The target is a thioredoxin from Cerasicoccus, a member of a family of small redox proteins. The binder is a 115-residue nanobody, numbered sequentially along its chain rather than by an antibody scheme.

Target sequence: MSALTIVTKDTYATEVEQASQLVVIDFFSPWCMPCKAMEPVLDEIAAERADQVKIVKVDASAEPDLAAKFGIRGAPTFVALRNGEKVDMLIGAKPKQAMLDWIDSADL

Starting nanobody: EVQLVESGGGLVQAGESLRLSCAASGSNVSVNNAGWYRQPPGKQREGVAAILRDGRTIYAESVKGRFAISKANAKNTVYLQMNSLRPEDTAVYYCKVSQGTKLYWGQGTQVTVSS

The two are predicted to dock like this:
């Protein structure tokens, strides 16, 4: 069970570009077992770090133009953005502490 | 609960140095990632420097080569050495410290650089 918003091309501007805080996009695919394993990790971080970061998901298979925009080549891939501009990218599933370290590095 | 106390701010002339300290105290304190942020007069808060759990450092372009962030894990203290200060470095400086998933902010310390 993931509590995170799934963003589409129709909601991207509102959910990502207009957000005032750091945004992390989890680019996932439906048949990706590492993506599923990341869901509880991301849910915990999103709940505990809500003042720092907004975490959303994009189904890379359903949103090929969004995936292409960031050069997504595999899942999961995480993209950090501020004011709609890419700050950093992290490829592959990671333990919770590694995700926290990455978010903190991108939040500069 | 973790409490952060910044110190080392003050009034200096351009070209001088200051060293900011941020001491974390409380029960079972452990500094993971830390950073310094600043809010110049009339402007939004901006990132200055970060030091990660593994020791990597990250700097805003405007301070690279002049500022150095470090930490003393045994003392749960984060430092910002600020060299070659300029009037545009004038701001309230805040430290931010993570412990696990929790984030903590200091109260801020004023740095004023006169020309």

The site is largely helical and rich in acidic residues. It takes in the target's last helix (Q97, L100, D101, D104, S105), the tail beyond it (D107, L108), and a neighbouring helix end and loop (E48, R49, Q52). The nanobody meets the last helix mainly with CDR1 and CDR2, while CDR3 reaches across to the region around R49.

All structures and outcomes here are model predictions, and none has been checked by experiment. Each candidate adds mutations to the running best, initially the starting nanobody, and is compared with it.

## Candidate 1: R53Y+L103Y

With R53Y+L103Y, predicted binding is greatly reduced. In the starting design, R53 of CDR2 lies against the target's Q97 and forms a salt bridge with its D101, while L103 of CDR3 rests on the target's R49 and Q52. Tyrosine removes the charge at one position and adds bulk at the other. The model cannot place this variant reliably, and either change could be responsible.

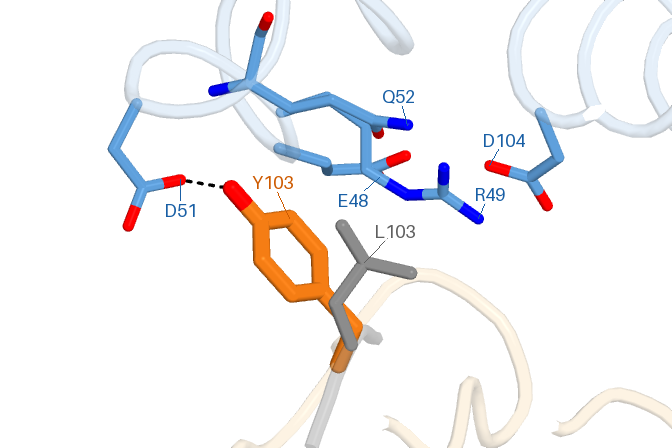
L103Y near target residues R49, Q52 and D104, with the old side chain in gray, the new one in orange and the target's residues in blue. Dashes in these pictures mark polar contacts in a single prediction; the description keeps to bonds found in a majority of the models.

## Candidate 2: L52R+G100D

L52R+G100D is much less likely to bind, by the model. The nanobody's L52 sits against the target's S105, and its G100 makes a backbone hydrogen bond to the target's R49. The new charges look complementary, with arginine near an acidic helix and aspartate near R49, yet no dependable binding arrangement emerges. Opposite charges help only if there is room for them to pair.

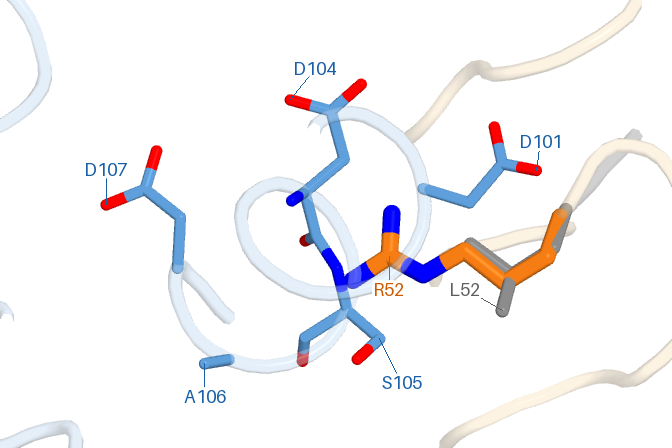
L52R, laid onto the earlier design's pose, beside target residues D101, D104 and S105.

## Candidate 3: S98R+L103F

The pair S98R+L103F is predicted to be severely damaging. S98 in CDR3 only grazes the target's R49 and D104, and L103 lies alongside against R49 and Q52. Both replacements are larger, and the docking becomes uncertain. Crowding is a plausible cause, though it cannot be assigned to either mutation.

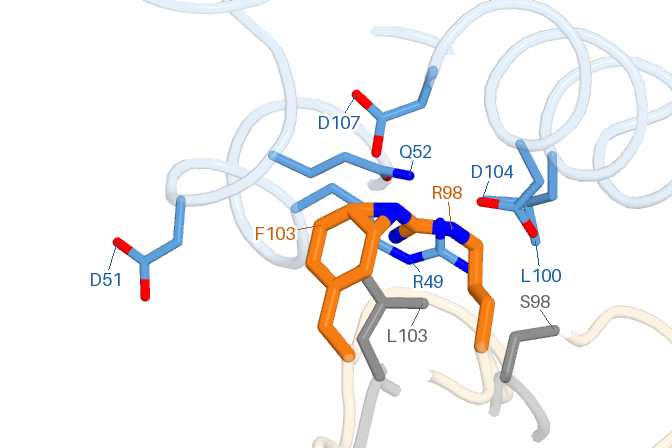
S98R+L103F, laid onto the earlier design's pose, near target residues R49, Q52 and D104.

## Candidate 4: Y59I

Y59I is predicted to be tolerated, with binding essentially unchanged. Tyrosine and isoleucine alike merely brush the target's L108, so this CDR2 position seems to contribute little. The starting design remains the running best.

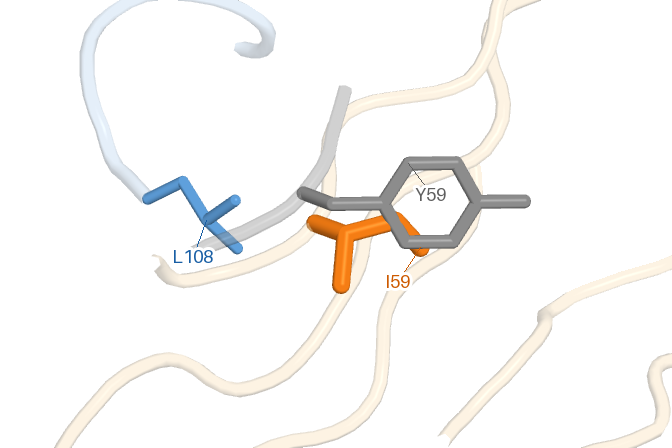
Y59I next to the target's L108.

## Candidate 5: R53D

R53D is predicted to bind far more weakly. The arginine that pairs with the target's D101 and leans on its Q97 becomes a short, negatively charged side chain, and the model no longer settles on a complex. Because this mutation stands alone, it shows that position 53 matters to the prediction. It probably exchanges attraction to D101 for repulsion.

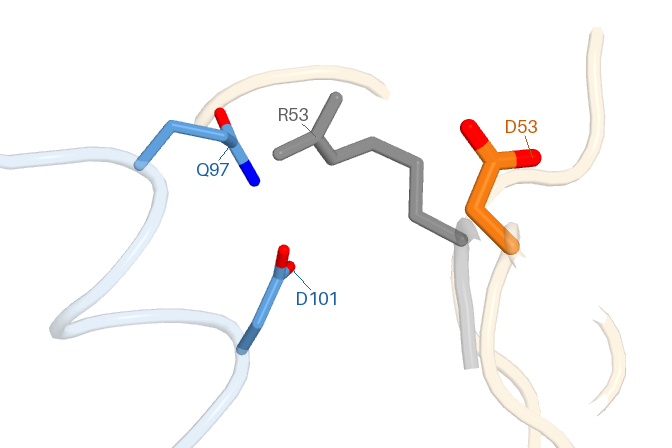
R53D with target residues Q97 and D101.

## Candidate 6: L52R+R53Q

Predicted binding falls sharply with L52R+R53Q. Together the mutations move the positive charge one place along CDR2, replacing the leucine that meets the target's S105. Glutamine can form hydrogen bonds but cannot sustain the salt bridge to the target's D101. With no reliable docking, the neighbouring arginine appears to be no substitute.

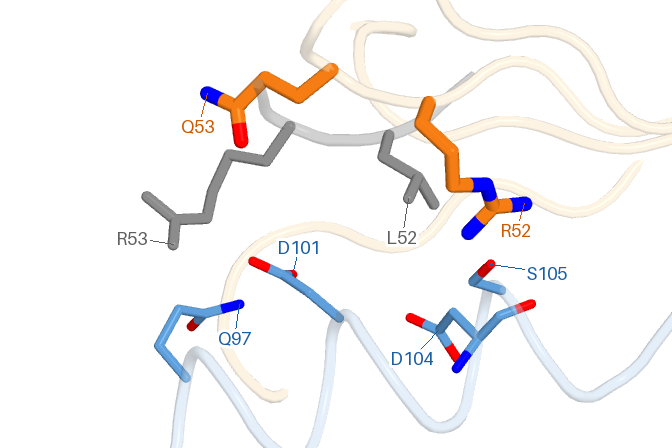
L52R+R53Q facing target residues Q97, D101, D104 and S105.

## Candidate 7: A50K

A50K is less likely to bind, by the model. Alanine at this CDR2 position hardly reaches the target's L108, whereas lysine lies against it and hydrogen-bonds to the backbone of the target's D104 and D107. The nanobody's L52 also gains contact with D104.

The losses are elsewhere. N33 in CDR1 gives up its hydrogen bond to the target's D101 and its packing against D104, and the nanobody's K96 loses its salt bridge to D107. The long lysine seems to make its contacts at the expense of more useful ones.

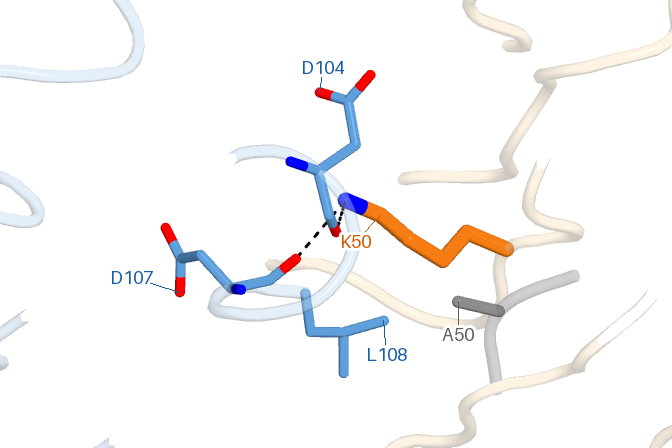
A50K with target residues D104, D107 and L108.

## Candidate 8: I58F+G100P

I58F+G100P is predicted to bind more tightly and becomes the running best. In CDR2, I58 touches the target's S105 and L108, while phenylalanine keeps only S105. In CDR3, proline loses glycine's backbone hydrogen bond to the target's R49 and has no consistent partner. The nanobody's Y37 also leaves the target's L108, and its T101 stops packing against the target's E48.

These losses do not explain the gain. A broader aromatic surface or a stiffer loop might help, but neither mutation is tested alone.

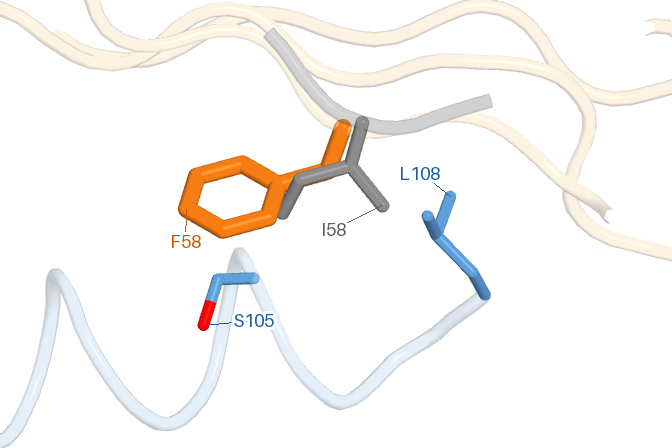
I58F beside target residues S105 and L108.

## Candidate 9: N33D+R53N+F58Q

N33D+R53N+F58Q is predicted to be highly damaging, and the model finds no convincing way to dock it. The nanobody's N33 hydrogen-bonds to the target's D101 and D104, but aspartate lacks its amide donor and brings a negative charge toward both. R53N removes the salt bridge to D101, and F58Q takes the ring away from the target's S105. All three changes are suspects.

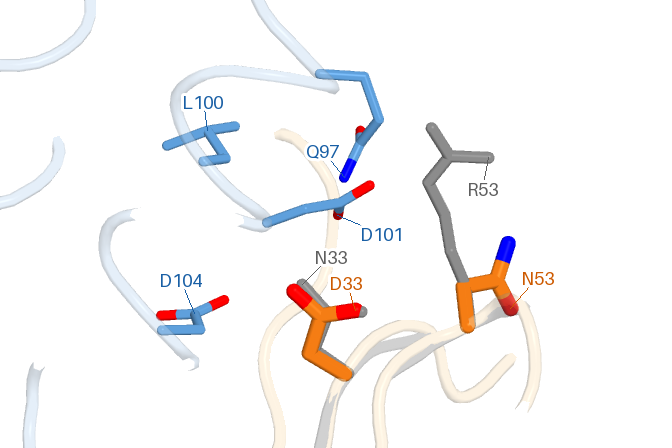
N33D+R53N, laid onto the earlier design's pose, near target residues Q97, D101 and D104.

## Candidate 10: N33D+T101L

The model rates N33D+T101L as much less likely to bind. In the running best, T101 of CDR3 hydrogen-bonds to the target's E48, touches its L100 and binds its R49 through the backbone. Leucine removes the hydroxyl, while N33D again sets an acid against the target's D101 and D104. The variant has no trustworthy placement. Charge repulsion is a reasonable explanation, but the leucine's share is unknown.

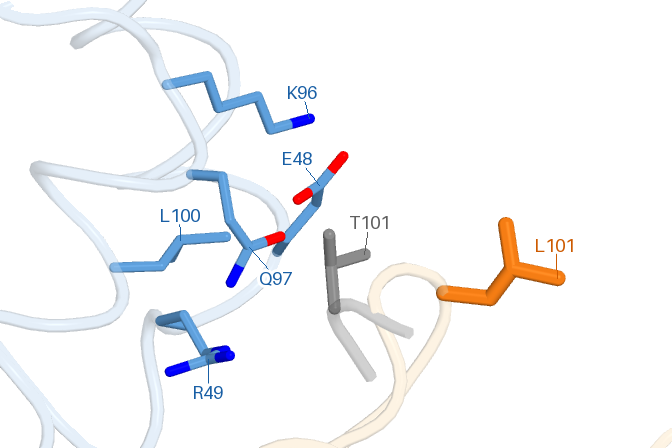
T101L, laid onto the earlier design's pose, among target residues E48, R49, K96 and L100.

## Candidate 11: T101I

With T101I, predicted binding is improved, and the mutation is carried forward. Isoleucine gives up threonine's hydrogen bond to the target's E48 but keeps the backbone bond to R49, and it now nestles against the target's E44, I45, E48 and L100. The nanobody also gains hydrogen bonds from N32 to the target's Q97 and from the P100 backbone to R49.

Isoleucine shares threonine's branching next to the backbone and offers more nonpolar surface. That probably suits a patch formed by I45, L100 and the carbon stems of the glutamates.

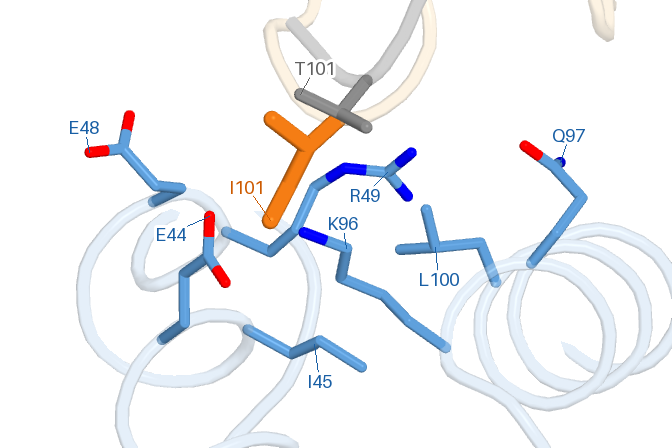
T101I among target residues E44, I45, E48, R49 and L100.

## Candidate 12: I101Q+L103E

I101Q+L103E is predicted to bind much more weakly. Glutamine loses isoleucine's packing and its backbone bond to the target's R49, only skimming the target's E48 and K96. Glutamate abandons leucine's contacts with R49 and Q52 and ends up near the like-charged D104 of the target.

The nanobody's S98 gains a hydrogen bond to D104, but the bonds from its N32 and P100 disappear. Lost nonpolar packing and charge repulsion may both contribute.

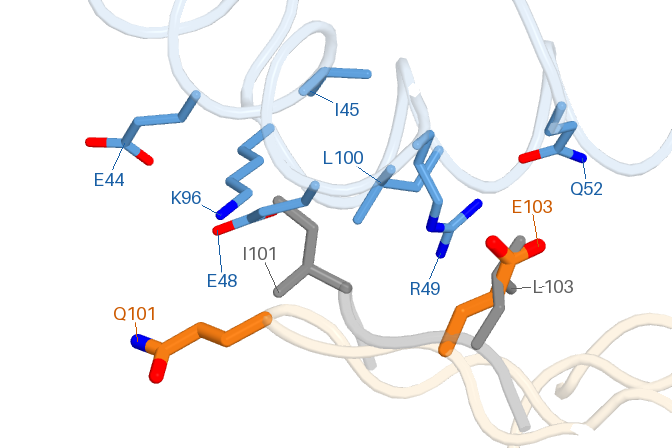
I101Q+L103E with target residues E44, I45, E48, R49, Q52 and L100.

## Candidate 13: L103I

Predicted binding is reduced by L103I. Isoleucine meets the same target residues as leucine, R49 and Q52, although the framework residue Y37 loses its contact with the target's D107. The altered branching may shift the fit in this version of the loop, but the contacts offer only a partial explanation.

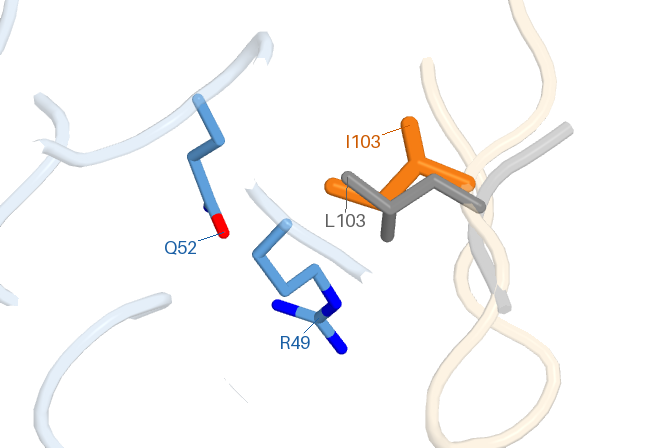
L103I against target residues R49 and Q52.

## Candidate 14: R53N+Y59F+P100T

R53N+Y59F+P100T is predicted to be damaging. Asparagine has no stable partner, so arginine's contacts with the target's Q97 and D101 are gone, as is the bond from the nanobody's N32 to Q97. F59 stays at the fringe of the target's L108, and T100 keeps proline's backbone bond to the target's R49. The missing salt bridge is the likeliest cause, although it is not isolated here.

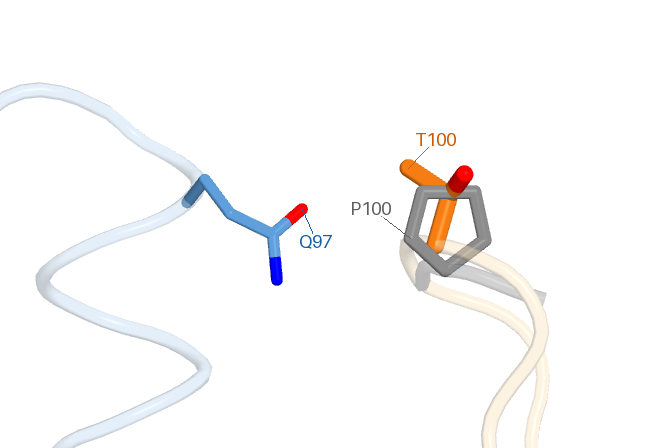
P100T shown with the target's Q97.

## Candidate 15: V31A+P100G+L103I

V31A+P100G+L103I is predicted to be advantageous and becomes the running best. Neither valine nor alanine at position 31 in CDR1 holds a contact with the target. The restored G100 keeps the backbone bond to the target's R49, and I103 meets R49 and Q52 as leucine does. The nanobody's S98 gains a hydrogen bond to the target's D104, while N32 loses its bond to Q97.

L103I is unfavorable alone in candidate 13, so its effect either depends on its neighbours or is outweighed here. Glycine may let CDR3 settle differently, but no single mutation can be credited.

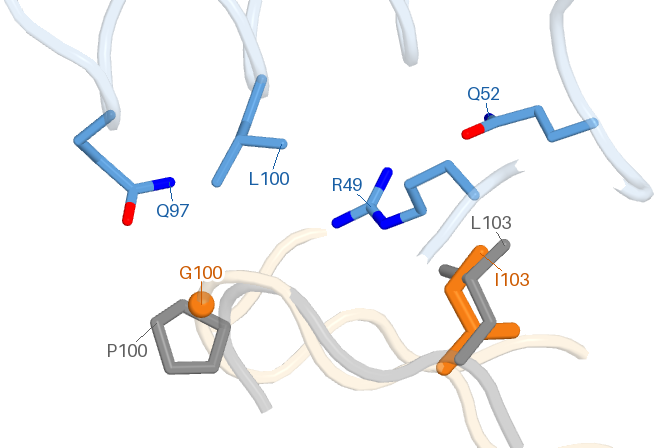
P100G+L103I with target residues R49, Q52, Q97 and L100.

## Candidate 16: A50K+S98N

A50K+S98N is far less likely to bind, by the model. Where alanine lightly touches the target's D104 and L108, lysine presses against D104 and S105 and hydrogen-bonds to their backbone and that of D107. N98 preserves serine's bond to D104.

The nanobody's L52 trades contact with the target's D101 for D104, and Y37 loses both its hydrogen bond and its packing with the target's D107. As in candidate 7, lysine seems to displace existing interactions, though S98N may add to the cost.

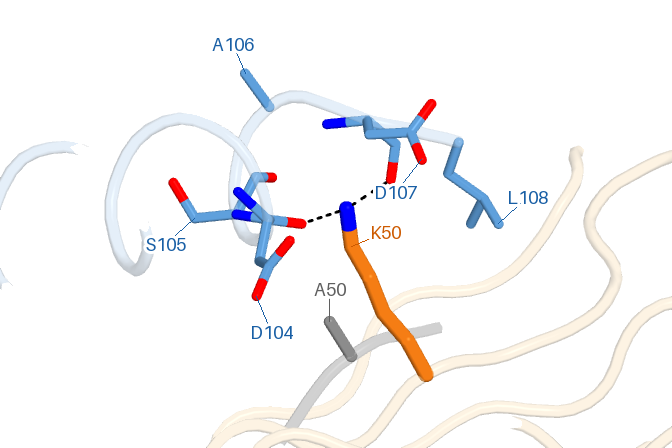
A50K beside target residues D104, S105, D107 and L108.

## The resulting design

Candidate 15 is the best design overall. It differs from the start by V31A+I58F+T101I+L103I and is predicted to bind much more tightly, with a confidently modelled interface.

Final nanobody: EVQLVESGGGLVQAGESLRLSCAASGSNVSANNAGWYRQPPGKQREGVAAILRDGRTFYAESVKGRFAISKANAKNTVYLQMNSLRPEDTAVYYCKVSQGIKIYWGQGTQVTVSS

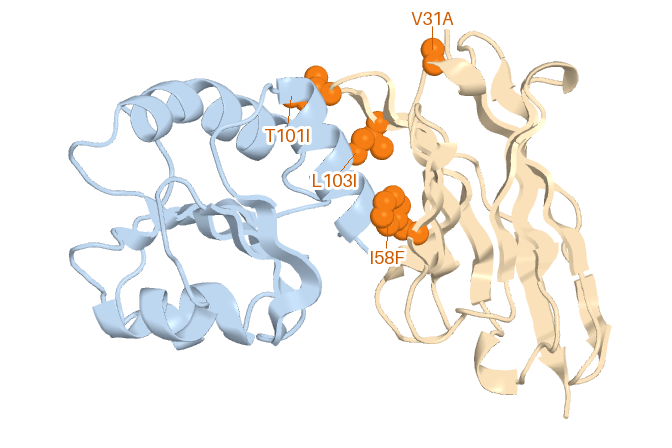
The whole final complex, with the target in pale blue, the nanobody in pale orange and the side chains that differ from the start as orange spheres.

## What the target wants

Along the target's acidic helix and tail, the predictions favor hydrogen-bond donors and well-placed positive charges. The nanobody's R53 pairs with D101, and its K96 now pairs with D104. N33 bonds to both aspartates, S98 to D104, and Y37 to D107. L52 and F58 add nonpolar cover over the target's S105.

On the other side of the site, the predictions favor a branched hydrophobic residue at nanobody position 101, where isoleucine covers the target's E44, I45, E48 and L100. The backbone at nanobody positions 100 and 101 holds the target's R49. Position 103 lies against R49 and Q52 and suits leucine or isoleucine, depending on context, while position 59 appears permissive.

The predictions disfavor replacing R53 or putting lysine at position 50. On weaker evidence from combined mutations, they also disfavor acids at nanobody positions 33, 100 and 103, arginine at 52 or 98, glutamine at 101 and aromatic rings at 103. Although this surface is acidic, no candidate that adds a positive charge is predicted to bind better; the modelled gains come with uncharged changes that keep the main polar contacts to the last helix.